# Designing a minibinder for an Oscillospiraceae N-acetyltransferase

The starting design was a 91-residue minibinder, modelled against an N-acetyltransferase from Oscillospiraceae, possibly just one domain of the enzyme.

Target sequence: MSLLAYSDGRVVGRIDSAVIASRFDGSKKAYLDWICVLKSYRHKGVAQKLMGALRRALKEEGIDTLVGLTASNGEAQSFYKSVPNSIMRDTGIWIDIS

Starting binder: DEIIIYRLSPREVIKVMKNFIKRYEKKESKGEKKEKEDEDSKEEIKIFIGLYNYLVKSGDFDSKSDVKNVKSYEDLFELIADLVEVYEESQ

Predicted structure:
């Protein structure tokens, strides 16, 4: 599930997620891949609108969980803390398959 | 101004790419000097690389370019103009 943000006849942001069904029971989760907003459009609510629209679209599809790895910087943490019903509860792991 | 959110689709990606191509060609036809690349252009290029990859995967097209080498609007124009042409020929 991916969305684009438009302003002034221009693409100014994007949010991407992948929907994965559980092999155990078929329940679906969305995994946040990335969110991007042009620098001059930051602090104008674009990221919040993208996230809000993604959450609504996932809800319409019957998907109740969005999971992601978050950047540790203060701006990113402030953004994710602003998302309704968000929690930081698990630790991520990165494994290089090489 | 107003922020409008759309779902990503191959048709929407083609619209977005055509709009960029038109803006780029308009600047070239006016003989305007190249704008200095800034953070907006860097982020915009990243967005379009993602759209390129999405469309290539969605349409099962062969990727003809190493997207890692796309650093400027000129590079981006060459990348997406080829894909738009291929997509429209497949219609």
């Amino acid at each position: 599930m991916s969305l684009l943000a438009y302003s002034d006849g221009r693409v100014v942001g994007r949010i991407d997620s992948a929907v994965i069904a559980s092999r155990f029971d078929g329940s679906k989760k969305a995994y946040l891949d990335w969110i991007c907003v042009l620098k001059s459009y930051r602090h104008k609510g674009v990221a919040q609108k993208l996230m809000g629209a993604l959450r609504r679209a996932l809800k319409e599809e019957g998907i109740d969980t969005l999971v992601g790895l978050t950047a540790s910087n203060g701006e990113a943490q402030s953004f994710y803390k602003s998302v309704p019903n968000s929690i930081m509860r698990d630790t991520g792991i990165w494994i290089d398959i090489s | 101004d107003e922020i409008i959110i759309y779902r990503l689709s191959p048709r929407e990606v083609i619209k977005v790419m055509k709009n960029f191509i038109k803006r780029y060609e308009k600047k070239e036809s006016k003989g305007e000097k190249k704008e200095k690349e800034d953070e907006d252009s860097k982020e915009e290029i990243k967005i379009f690389i993602g759209l390129y990859n999405y469309l290539v995967k969605s349409g099962d097209f062969d990727s003809k370019s190493d997207v890692k080498n796309v650093k400027s609007y000129e590079d981006l124009f060459e990348l997406i103009a080829d894909l738009v042409e291929v997509y429209e020929e497949s219609q």

The binder's first strand paired with the target's N-terminal strand through backbone hydrogen bonds, with binder I3 and I5 reaching the target helix that carries V46 and K49. The binder's first helix met target Y6 and V11, and its second lay across target R14, C36 and the loop leading to S40.

Every structure and binding outcome here came from computer prediction, and none was measured. A script chose the changes, applying each set to the best design so far.

## I5→W + V16→I + K46→V

Due to I5→W + V16→I + K46→V, the predicted interaction was severely undermined. No reliable pose emerged. Binder I5 had nestled among target L3, A5, K49, L50 and A53, while binder V16 had touched target Y6 and V11, and binder K46 had grazed target W34. Tryptophan may have been too bulky for its pocket, but no change was tested alone.

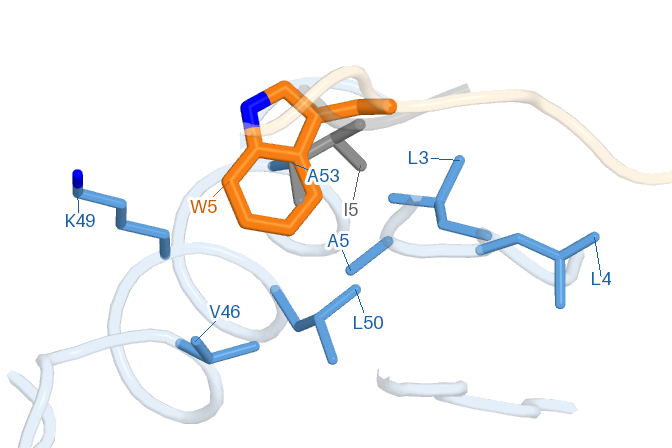
Binder I5→W beside target L3, A5, K49, L50 and A53, with the old side chain gray, the new one orange and target residues blue. Here and below, any dashes link polar atoms that lie close in one sampled model; some don't hold up in repeat predictions, and the text doesn't count them.

## I47→F + Y54→F

Judged against the best design so far, still the start, I47→F + Y54→F had a looser predicted hold. Binder I47 had rested on target G13 and C36, and phenylalanine also reached target V11, V12, V37 and L38. Binder E43 lost target C36, and position 54 made no consistent contact either way. The ring may have crowded the surface despite touching more of it.

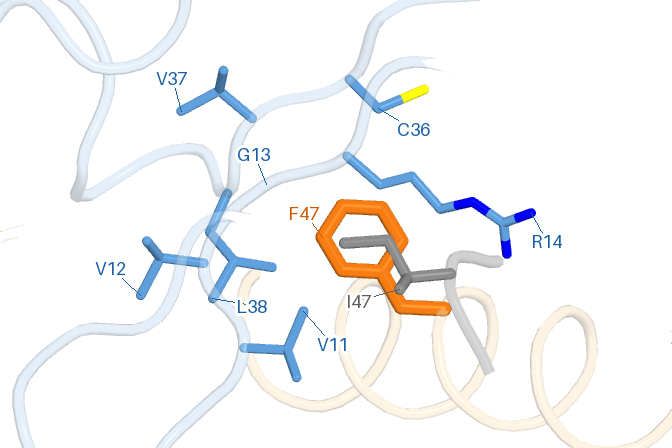
Binder I47→F near target V11, V12, G13, C36, V37 and L38.

## I4→T + K46→R

Checked computationally, I4→T + K46→R looked like a wash. Binder position 4 kept its hydrogen bond to target Y6, which needed only backbone atoms. Arginine at binder position 46 brushed target W34 as lightly as lysine had.

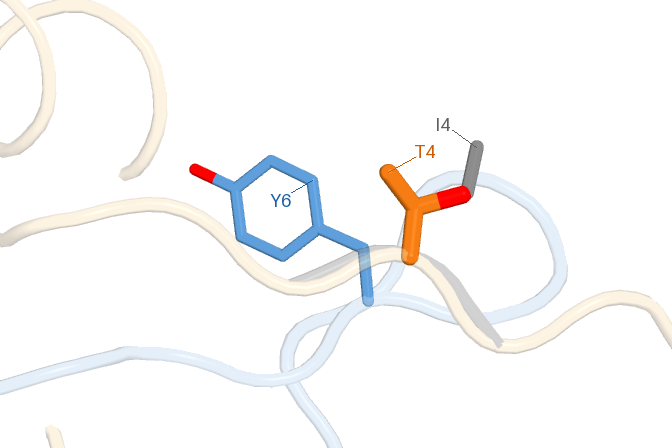
Binder I4→T beside target Y6.

## I3→V

I3→V was evaluated for its predicted effect on binding, and the call was neutral. Valine, one carbon smaller, still reached target V46 and K49. The starting design stayed in place.

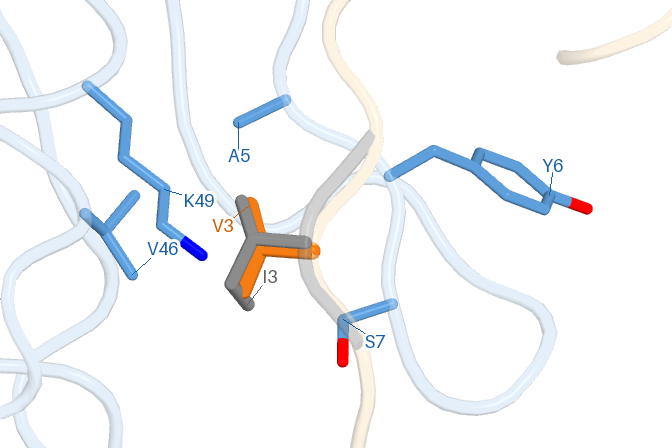
Binder I3→V near target V46 and K49.

## L8→I

With L8→I, the modelled interaction was reinforced, and the change was carried forward. Binder I8 kept its backbone hydrogen bond and packing with target S2 but lost contact with target L4. The gains lay elsewhere: binder D40 formed a salt bridge with target R10, binder E39 met target S40, and binder E44 met target L38. Branching nearer the backbone may have adjusted how the binder sat, since the local contacts did not explain the improvement.

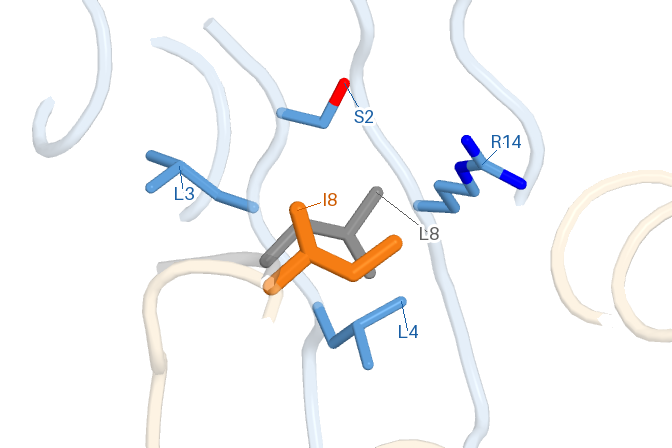
Binder L8→I near target S2, L3, L4 and R14.

## R7→K + E43→I

Compared with the L8→I design, R7→K + E43→I was predicted to grip less firmly. Both positions kept their packing, but binder 7 lost its salt bridge to target E61 and binder 43 its bridge to target R42. Lysine is shorter than arginine and isoleucine is uncharged, so either change could have mattered. The bridge from binder D40 to target R10 also disappeared.

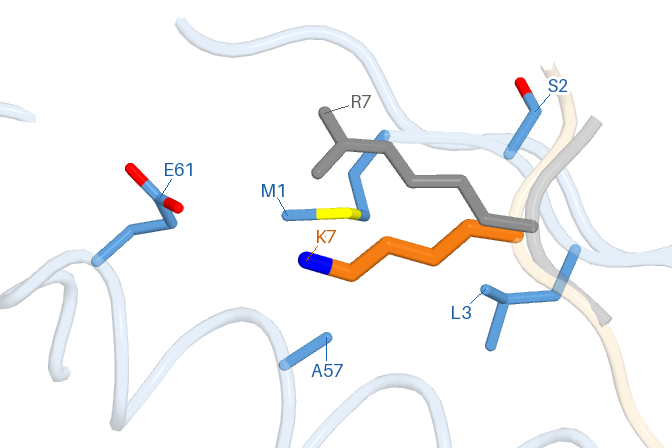
Binder R7→K near target M1, L3 and E61.

## I3→V with I8 in place

Checked again in silico, now on the L8→I design, I3→V looked like a downgrade. Valine still touched target V46 and K49, and binder I8 gained contacts, but those that L8→I had brought to binder E39, D40 and E44 vanished. The full isoleucine may have helped support that seating. A change that was neutral in one background proved costly in another.

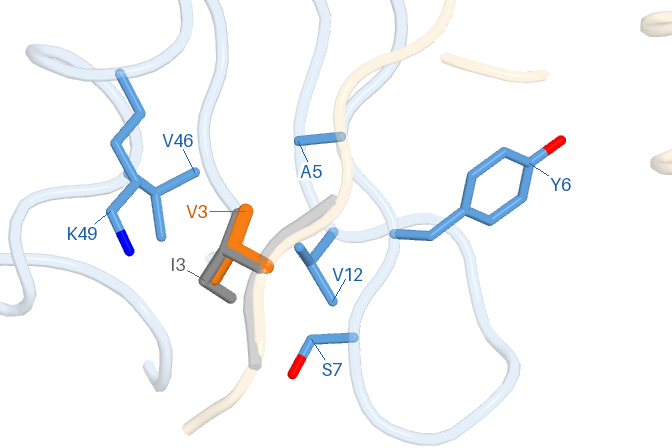
Binder I3→V near target A5, V46 and K49.

## E2→R + I3→R

The predicted effect of E2→R + I3→R on binding was strongly unfavorable. Binder position 2 remained peripheral. Binder R3 kept contact with target V46 but put a positive charge near target K49, where isoleucine had packed, and binder D40 lost its bridge to target R10. Repulsion was a plausible cause, although I3→R was not tested alone.

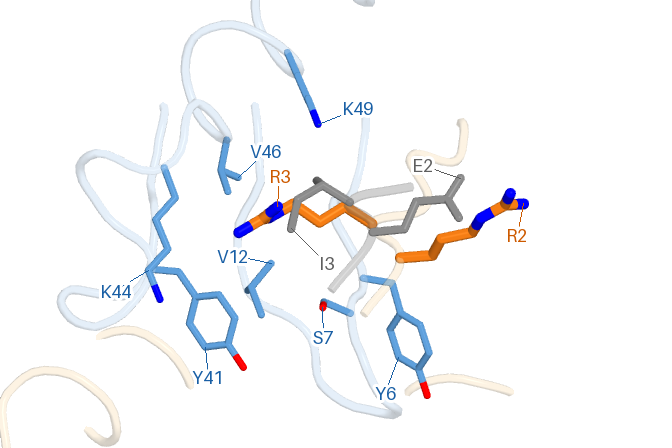
Binder E2→R + I3→R near target Y6, S7, V46 and K49.

## I4→H + E12→V + V16→A

Due to I4→H + E12→V + V16→A, the computed interaction was strengthened, and all three were kept. Binder H4 preserved the strand pairing. Binder V12 gave up glutamate's hydrogen bond to target Y6 and only grazed target L4. Binder A16 traded packing against target Y6 and V11 for a hydrogen bond from its backbone to that tyrosine. Binder I8 gained target L3, L4 and R14. Smaller side chains may have let the first helix settle closer, but the credit could not be divided.

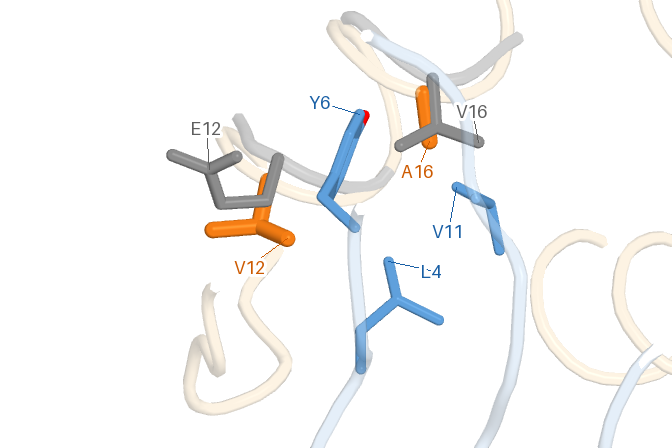
Binder E12→V + V16→A near target L4, Y6 and V11.

## I5→K

Against this new best design, the predicted hold of I5→K was far looser. Lysine still touched target K49 and A53 but lost target L3, A5 and L50, and its charge lay near target R56. Together with the earlier tryptophan design, this suggested a pocket needing a side chain both hydrophobic and modest in size.

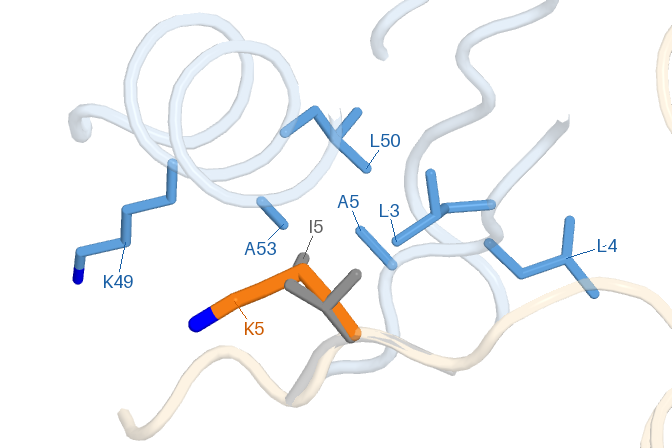
Binder I5→K near target L3, A5, K49, L50 and A53.

## E2→I + Y6→N + R23→Q

In the model, E2→I + Y6→N + R23→Q looked like neither an upgrade nor a downgrade. Binder I2 stayed peripheral, and binder N6 kept the backbone bond to target L4 and contact with target Y6. Binder Q23 shed both the repulsion and the packing with target R10, while binder A16 and G50 lost hydrogen bonds. Gains and losses may have cancelled.

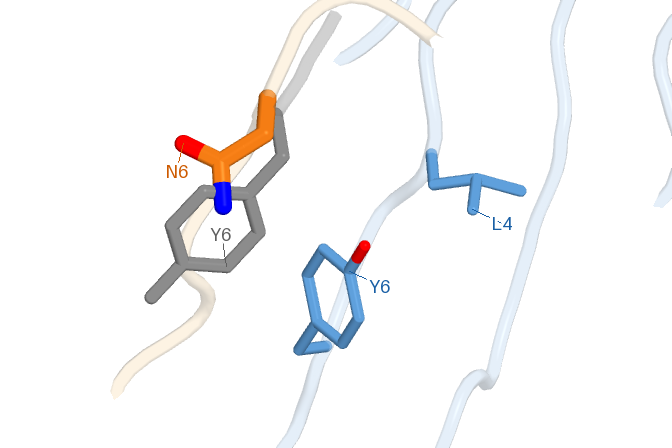
Binder Y6→N beside target L4 and Y6.

## E2→Q + H4→F + Y73→E

E2→Q + H4→F + Y73→E was assessed for predicted binding, and the verdict was neutral. Binder Q2 gained a backbone hydrogen bond to target S7, binder F4 maintained the strand pairing, and binder position 73 had no lasting contact before or after. Binder E39 and E43 picked up target K39, but binder A16 lost its bond to target Y6.

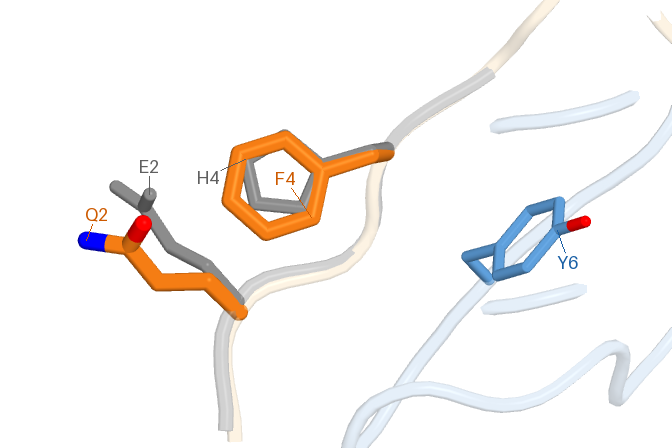
Binder E2→Q + H4→F, with target Y6 drawn.

## D1→E

D1→E left the predicted interaction undisturbed. The binder's first residue exchanged backbone hydrogen bonds to target S7 and D8 for packing against that aspartate, still placing one negative charge beside another.

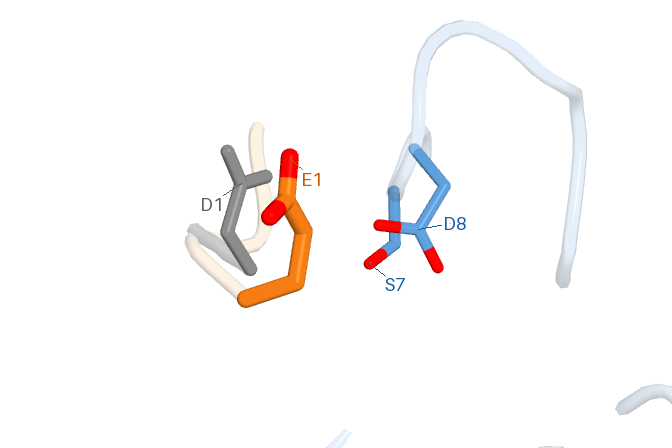
Binder D1→E near target S7 and D8.

## Y6→M + L51→R

Relative to the best design so far, Y6→M + L51→R had a much weaker predicted hold. The model found no dependable pose. Binder Y6 had paired with target L4, and binder L51 had rested against the same leucine. Since asparagine had been tolerated at binder position 6, suspicion fell more on arginine, a charge facing a hydrophobic residue, though this remained unproven.

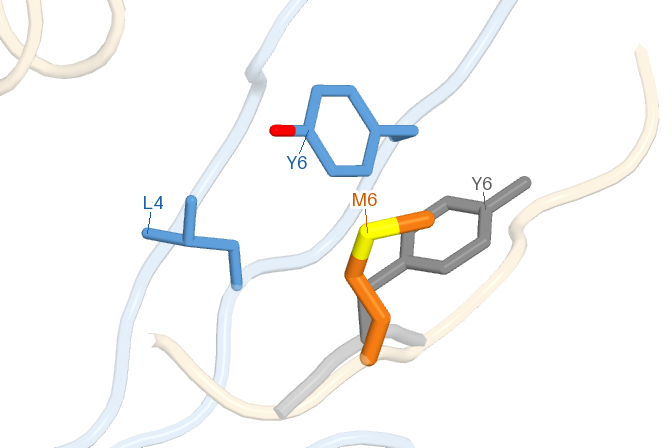
Binder Y6→M beside target L4 and Y6.

## D1→S + Y54→D

Checked in silico, D1→S + Y54→D looked like an upgrade, and both were carried forward. Binder S1 replaced the like-charge pairing with a side-chain hydrogen bond to target D8. Binder D54 formed a salt bridge with target R14 where tyrosine had made no stable contact, although binder I8 and G50 lost that arginine. Both changes suited the neighboring charges, and either could have supplied the gain.

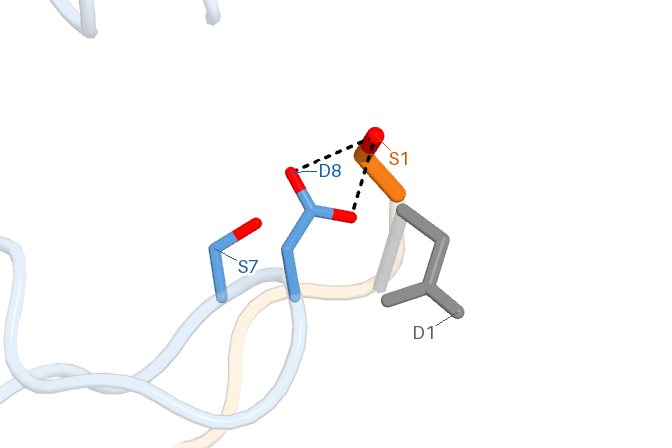
Binder D1→S near target S7 and D8.

## R23→Q + D40→P + F48→L

R23→Q + D40→P + F48→L was evaluated, and the predicted effect on binding was unfavorable. Binder D40 had bridged to target R10, hydrogen-bonded to target K39 and S40, and touched target L38, and proline kept none of this. Binder L48 lost target V11, and binder Q23 left target R10 to graze target G9. R23→Q had appeared in a neutral design, so the other changes were likelier causes.

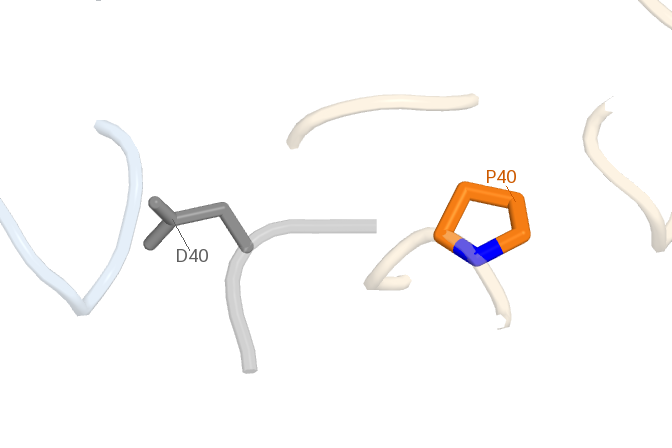
Binder D40→P, with the previous binder laid onto the new pose and no target residue near enough to draw.

## The resulting design

The best design overall combined D1→S + I4→H + L8→I + E12→V + V16→A + Y54→D. It was predicted to bind far better than the start, with a confidently modelled interface.

Final binder: SEIHIYRISPRVVIKAMKNFIKRYEKKESKGEKKEKEDEDSKEEIKIFIGLYNDLVKSGDFDSKSDVKNVKSYEDLFELIADLVEVYEESQ

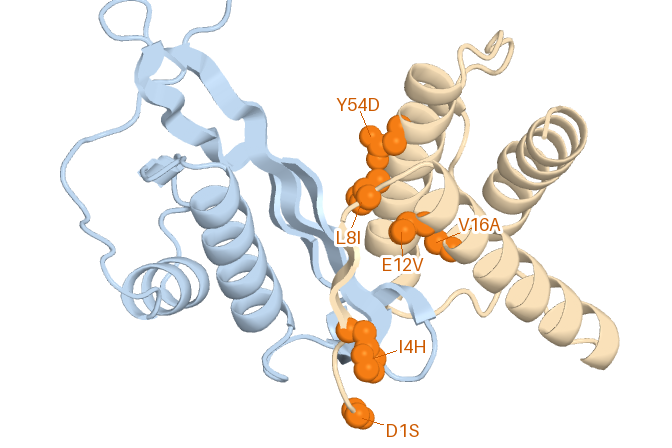
The whole final complex, with the target pale blue, the binder pale orange and side chains differing from the start as orange spheres.

## What this target wants from a binder

The predictions favored a strand paired with target S2, L4 and Y6 through the backbone of binder positions 8, 6 and 4. Position 4 accepted varied side chains, whereas isoleucine was preferred at 3, 5 and 8. The best design also placed hydrophobic I47, F48 and L51 against the target's sheet, with small residues at binder 12 and 16.

Around this core, the predictions favored complementary polar groups: binder R7 for target E61, binder S1 for target D8, and acidic binder residues at 40 and 44 for target R10, at 43 for target R42, and at 54 for target R14. Most of these preferences rested on combined changes or modelled contacts.

The clearest thing to avoid was lysine at binder position 5. With less certainty, the predictions also disfavored bulky rings at 5 and 47, arginine at 3 and 51, and giving up the salt bridges at 7, 40 and 43.